Designing a minibinder for a branched-chain amino acid transporter protein

A tryptophan on a helix is the landmark of this largely helical site. It belongs to the target, the periplasmic component of an ABC-type branched-chain amino acid transporter from Burkholderiales. All structures and outcomes here are computed predictions, untested by experiment.

Target sequence: MNLAKQSQEFGLTTGKQKLATFLTFINDVDGMGLDVAKGLVFPTAFYWDTDEDTRAWTRRWQQKSGFKRAPSVVQALTYVSVSHYLNAVKAAGSFDGDKATKAMSDLPIGSKLIKNARVRPEDGRVIMDLALVQVKTPQESKAPYDYYKVLSTIPGDEAFVSLADSACPRVKKS

Starting binder: SKEKEEKKILKRAMKFASLFFDDKYFNELFGGDDDDDDDDEEFDEFIDEFFDEFKERIEEIREYLS

Predicted structure:
């Protein structure tokens, strides 16, 4: 069973509370401490220490923001999505919402931070590859925010099940 | 002010882009499907976190479009 399917089932049973409990951001792991958080496994679109591109962006984000903490997936997704919007506005020649929407759909996202981000043609949503991560033990961690082992990569086509696939009778949705 | 106007543009960019990227991924951060109209203090603090990152790009685009 892939993690996208497992995450859907988990979300269906507990709603917002389960997402807040299960989908743990790196700042939440930092606040809990590794003694508590170790061993948790979950998918994420971004981890600062995945590769040199994510590490370089992390350093730049810290310099500009003044924060010494690692950015979470929320910061990375915000950066990429706002960057894409501003690129679309420039390409469209306008802040007009209809023109910007069209340009966002037409332009490649091309991010090195959010791997293989693209607009899915079937429904116009952005999909991306996810890293399956596990929270390190205190002994495995060598520095602040060195908190995850990347176990595998989940391709976006597998991680983001379409509504048509979710409507399949074999999937229990309610 | 100029800064106030640029922050409005950034707020619009974030809200618009969130509709394009799966809202479920952001819902826990901004209250999910709950009413997001509260005073927006947490959203304004989030805007301020990114303002220095984007202000020069917003200014450049405004000049380009003028």

The binder has 66 residues and three helices. Each candidate carries substitutions in the binder and is compared with the reference, the best design so far.

1. Do E49W and I61W raise predicted binding? They don't; they lower it greatly. In helix 3 of the reference, E49 lies against target W61 and F67 and hydrogen bonds to Q75, while binder I61 touches target L86 and F95. The candidate has no reliable pose. Either tryptophan may be too bulky.

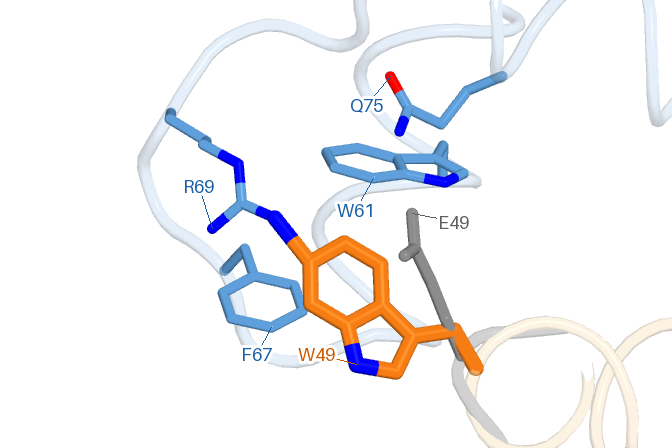
E49W near target W61, F67 and Q75, with the old side chain gray, the new one orange and target residues blue. The close-ups each come from a single predicted structure, whose polar contacts are dashed; the text follows the consensus of the predictions, so the two can differ.

2. Rank F54N with I58L against the reference: which is predicted to bind more strongly? The reference, by far. Its F54 sits against target Y79, V82, S83 and L86, and its I58 also meets L86. The candidate cannot be placed with confidence. A small polar amide on this mostly nonpolar patch is the likelier cause, though neither substitution is tested alone.

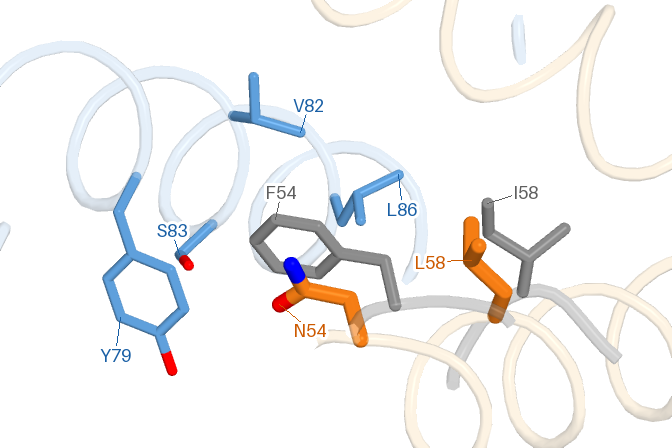
F54N and I58L with target Y79, V82, S83 and L86.

3. Is the F50Y, E53D candidate a predicted improvement? No, it's a large step backward. In helix 3, F50 rests on target Q75, T78 and Y79, and E53 reaches target K64 and Y79. No dependable pose emerges to show new contacts. The added hydroxyl may lack a partner, or the shorter acid may fall short.

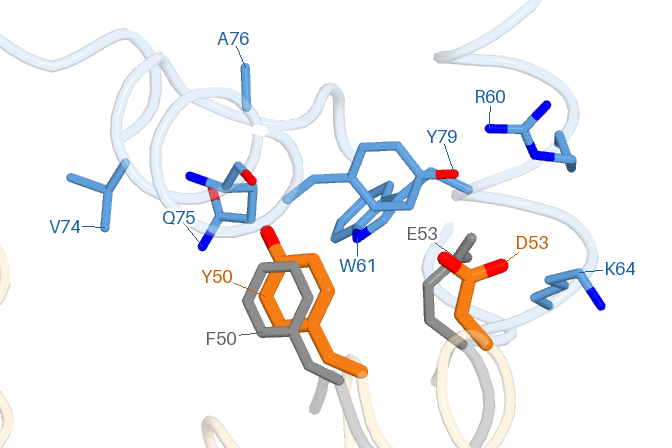
F50Y and E53D with target W61, K64, Q75 and Y79.

4. Would D33Y with E49Q be a predicted gain or loss? Neither one. Binder loop position 33 has no steady contact either way. Q49 keeps the contact with target F67 and the hydrogen bond to Q75 but leaves W61, so its charge seems dispensable. The salt bridge from binder D22 to target R125 also disappears, without evident net cost.

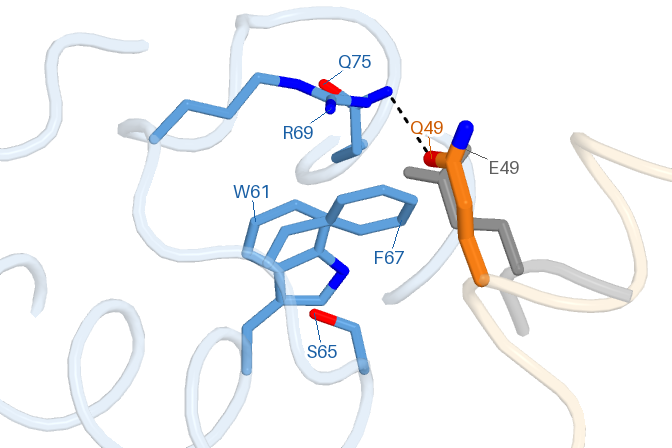
E49Q with target W61, F67 and Q75.

5. Say we engineer A17E, L29D and Y64P into the binder. What is the predicted result? A large loss. In the reference, A17 of helix 1 touches target S81, L29 of helix 2 touches V74, and Y64 of helix 3 touches K90. The candidate's pose is unresolved. Each substitution is suspect, since two put charge at packed positions and proline disrupts helices.

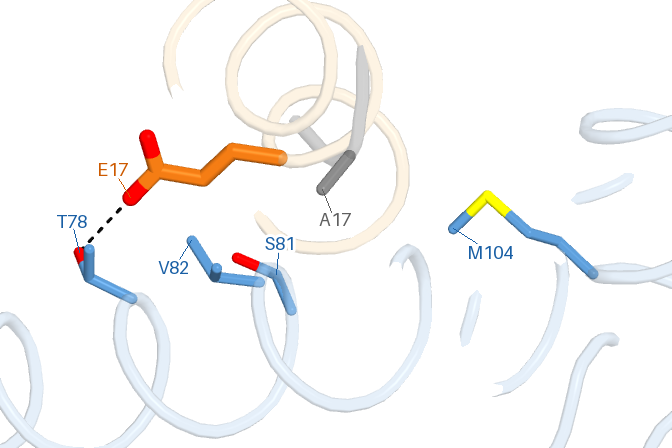
A17E with target T78, S81, V82 and M104.

6. Do D22L and G32F raise predicted binding? They don't; they lower it. Binder loop position 22 trades its salt bridge with target R125 for packing on L77, and F32, also in a loop, newly touches target T21. The pose shifts, taking binder L29 off target V74 and binder E49 off F67 and Q75. The added nonpolar contacts apparently fail to make up for this.

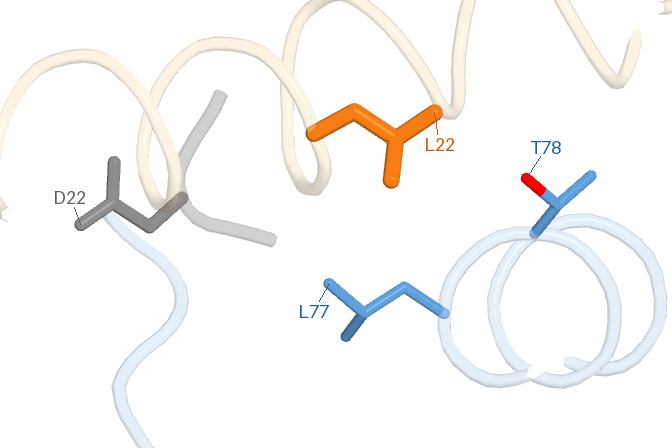
D22L near target L77 and T78, with the old binder laid onto the new pose.

7. Which is predicted to bind more strongly, the F21M, D22A candidate or the reference? The reference does. Its loop residue F21 lies on target S81, V126 and M128, whereas M21 retains only S81, and A22 loses the bridge to R125. The binder moves, and its F50 leaves target Q75 and T78 for W57 and W61. A flexible methionine may anchor this loop less well than a ring.

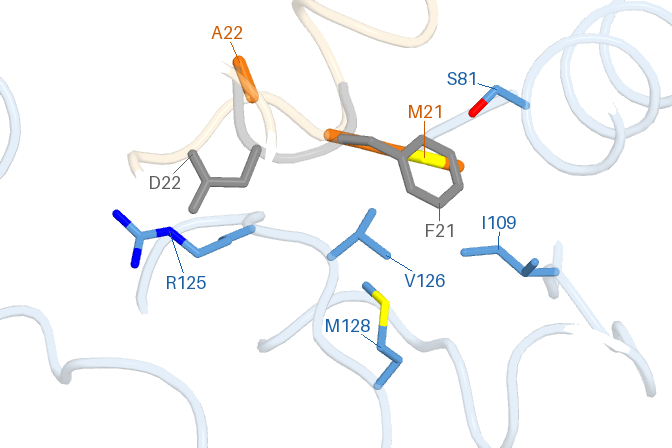
F21M and D22A with target S81, R125, V126 and M128.

8. Is the F21G, Y25W candidate a predicted improvement? No, it's a step backward. G21 gives up the ring's packing and makes only a backbone hydrogen bond to target R125. In helix 2, W25 keeps target L77 and exchanges V73 for target F25. The pose shifts and binder F20 leaves target M104. Again, the missing ring may be responsible.

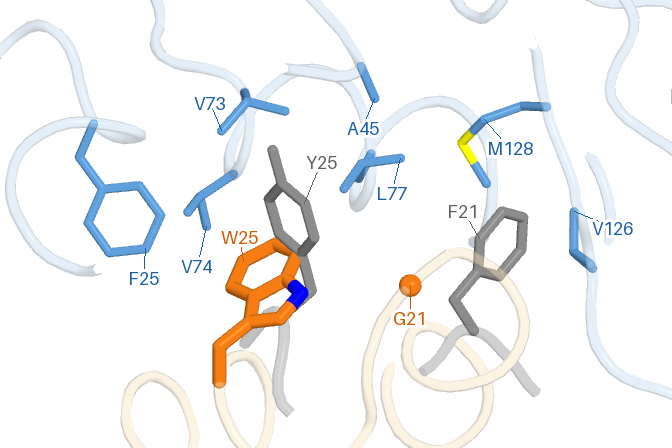
Y25W and F21G with target F25, V73, L77 and V126.

9. Would A17M with I58L be a predicted gain or loss? A loss. M17 keeps target S81 and extends to M104, while position 58 moves from target L86 to F95. Meanwhile binder F21 loses target S81, L29 loses V74 and F50 loses T78. The longer methionine may crowd its neighbors, but I58L could equally be the cause.

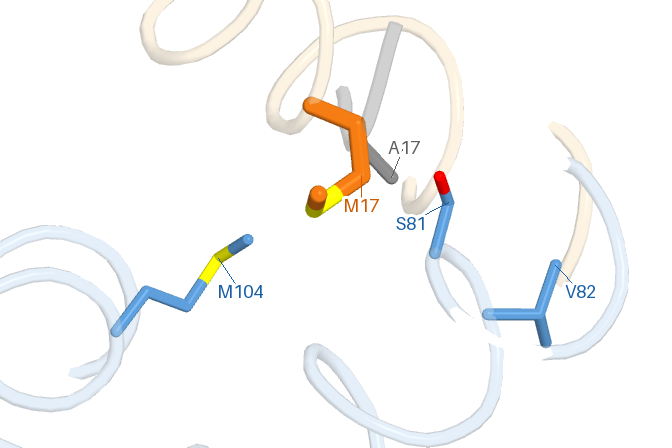
A17M with target S81, V82 and M104.

10. Say we introduce F16Y, L19M and E53V. Is a gain, a loss or no real change predicted? A gain, and this candidate becomes the reference. In helix 1, Y16 keeps target Y85 and adds G97, while position 19 still has no steady contact. V53 keeps target K64 and Y79 and adds W61 and S65, as binder E49 leaves W61. A compact nonpolar side chain plausibly suits these aromatic rings better than an acid, though the three substitutions share the credit.

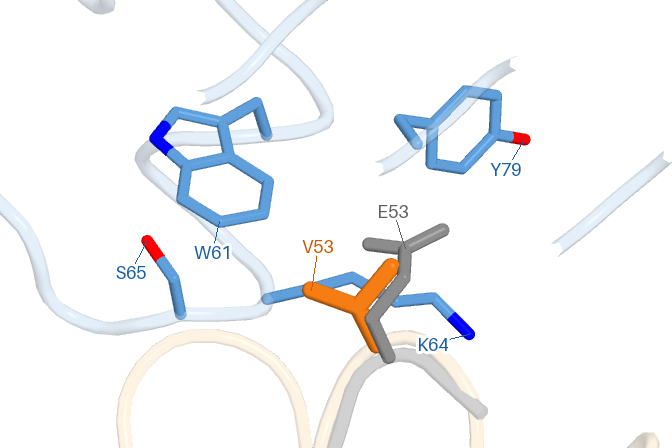
E53V with target W61, K64, S65 and Y79.

11. Do R12N and I58E raise predicted binding? They don't; it falls steeply. R12 in helix 1 only grazes target Y85 and F95, while I58 rests on target L86. The candidate finds no convincing pose. A charge against leucine is the more obvious mismatch, although asparagine may also weaken helix 1.

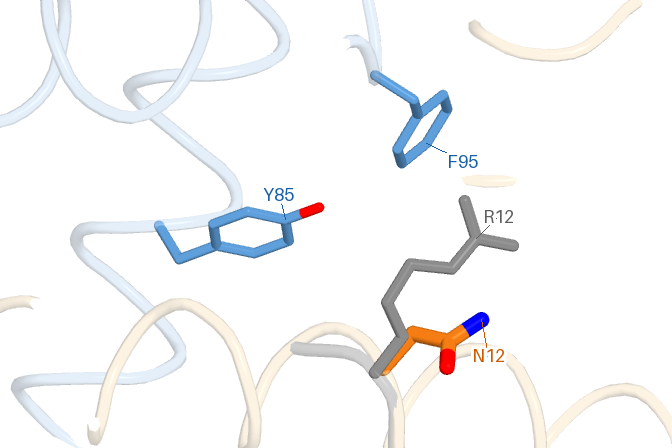
R12N with target Y85 and F95.

12. Rank K24Y, E28Q and F50W together against the reference: which is predicted to bind more strongly? Neither; they look equivalent, and the reference stays. In helix 2, position 24 remains out of steady contact and Q28 loses target L23. W50 keeps target W61, Q75 and T78 and adds Y79. The larger ring seems to fit, but perhaps at its neighbors' expense: binder F46 loses target V74, V53 loses W61, and E49 loses its bond to Q75.

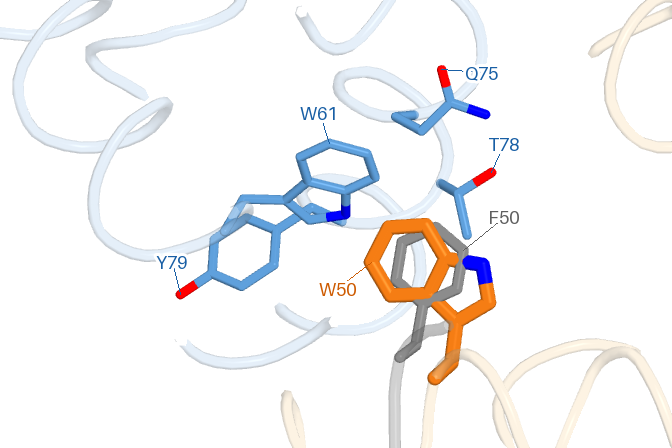
F50W with target W61, Q75, T78 and Y79.

13. Is the F21W, E28A, F50Y candidate a predicted improvement? No, it's a long step backward. W21 leaves target H84 and I109, gains L77, V80 and M128, and hydrogen bonds to S81. A28 leaves target L23 and only brushes L3, while Y50 loses target W61. These contacts hardly explain so large a drop. F50Y also appears in candidate 3, which casts suspicion on its hydroxyl without isolating it.

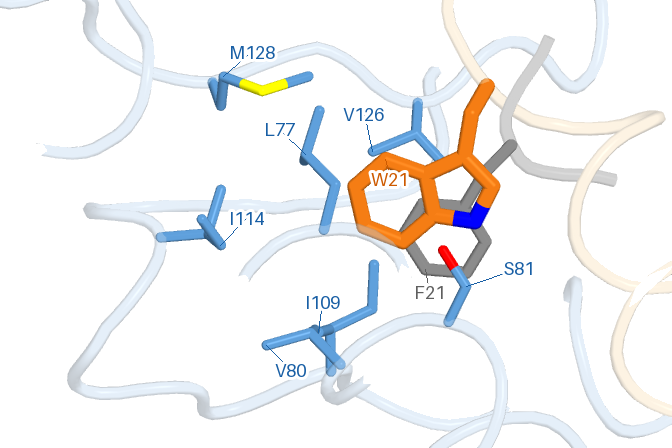
F21W with target L77, V80, S81, V126 and M128.

14. Would F20L with R57E be a predicted gain or loss? A loss. At the end of helix 1, L20 keeps target M104, V119 and V126 but no longer reaches H84 or S105. In helix 3, R57 hydrogen bonds to target S83 and N87, whereas E57 merely touches L86. Glutamate is shorter and cannot donate those bonds, so both substitutions plausibly contribute.

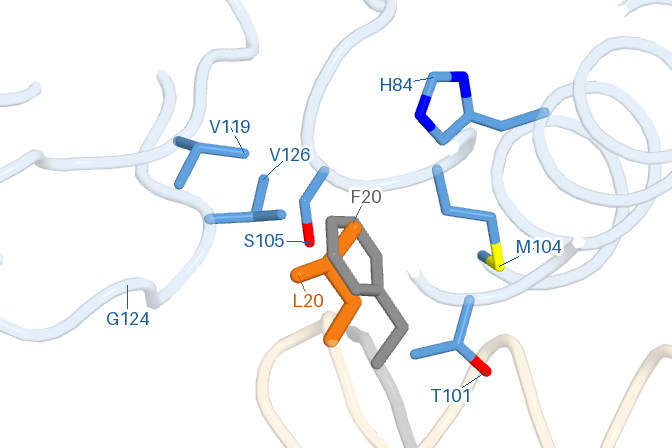
F20L with target H84, M104, S105, V119 and V126.

15. Say we build in Y16S, D22V and F50W. What happens to predicted binding? It suffers a loss. S16 keeps target Y85 but loses G97, V22 drops the bridge to R125, and W50 adds Y79 as the pose shifts. Since F50W is tolerated in candidate 12, suspicion falls on the lost ring at 16 or the valine in the loop.

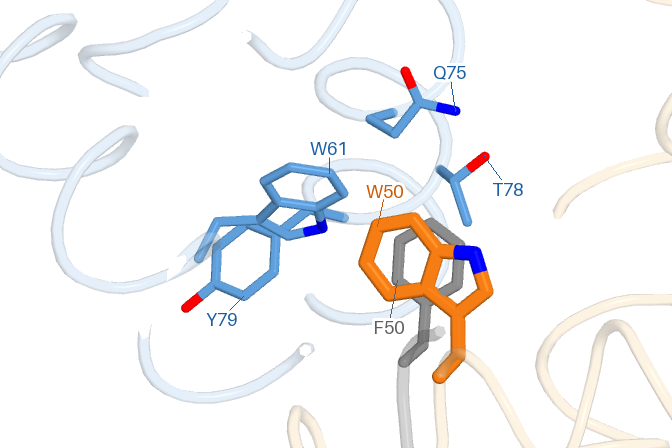
F50W with target W61, Q75, T78 and Y79.

16. Do Y25E and E49L raise predicted binding? They do, and both are carried forward. E25 gives up tyrosine's contact with target L77. L49 loses the hydrogen bond to target Q75 but packs on W61 as well as F67, and binder Y16 gains target T101. Leucine probably suits this aromatic corner better than glutamate, though Y25E may also help.

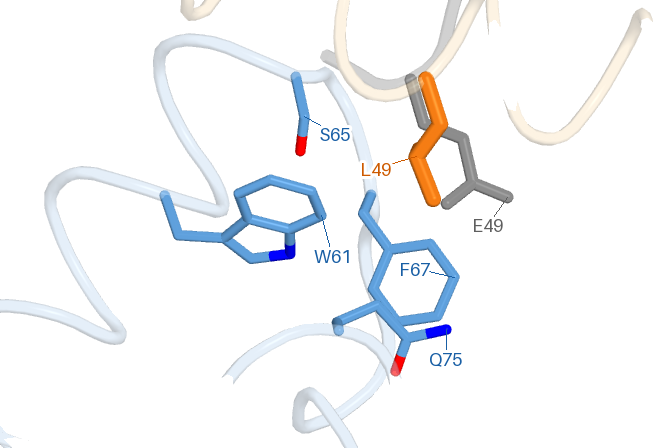
E49L with target W61, S65, F67 and Q75.

Candidate 16 is the best design overall, carrying F16Y, L19M, Y25E, E49L and E53V. It is predicted to bind far better than the start, with a confidently modelled interface.

Final binder: SKEKEEKKILKRAMKYASMFFDDKEFNELFGGDDDDDDDDEEFDEFIDLFFDVFKERIEEIREYLS

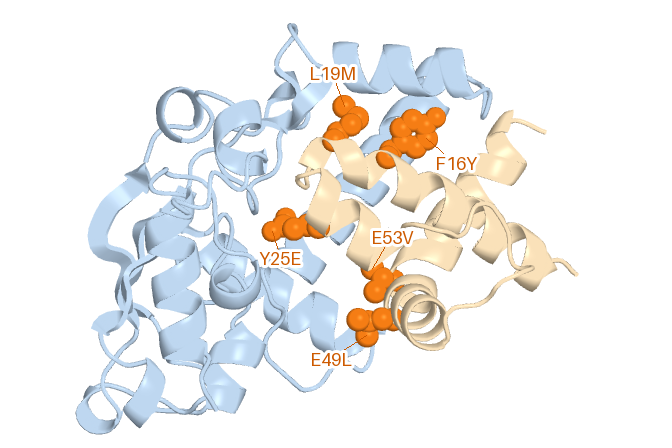
The final complex, with the target pale blue, the binder pale orange and side chains that differ from the start as orange spheres.

In the final model, the end of helix 1 sits differently than at the start. Binder M19 now packs on target M104, V119 and V126 and makes backbone hydrogen bonds to R125 and V126. Binder F20 lies on target L77, V80, S81, I109 and V126, and binder F21 on V74 and L77.

The predictions favor a largely nonpolar face on binder helix 3: leucine at 49 and valine at 53 against target W61, phenylalanines at 50 and 54 around target Y79, and aliphatic residues at 58, 61 and 65 along target L86 and F95. Binder R57 supplies hydrogen bonds to target S83 and N87. On the other side, they favor tyrosine at binder 16, which packs on target Y85 and hydrogen bonds to T101, a small residue at 17, methionine at 19 and phenylalanines at 20 and 21.

Because substitutions always come in groups, the cautions are inferences. The predictions disfavor acids at binder 17, 29, 57 and 58, asparagine at 54, tyrosine at 50, proline in helix 3, and replacing the rings at 16, 20 or 21 with smaller residues. Candidates with a nonpolar residue at 22 also fare worse, even though the salt bridge from D22 appears optional.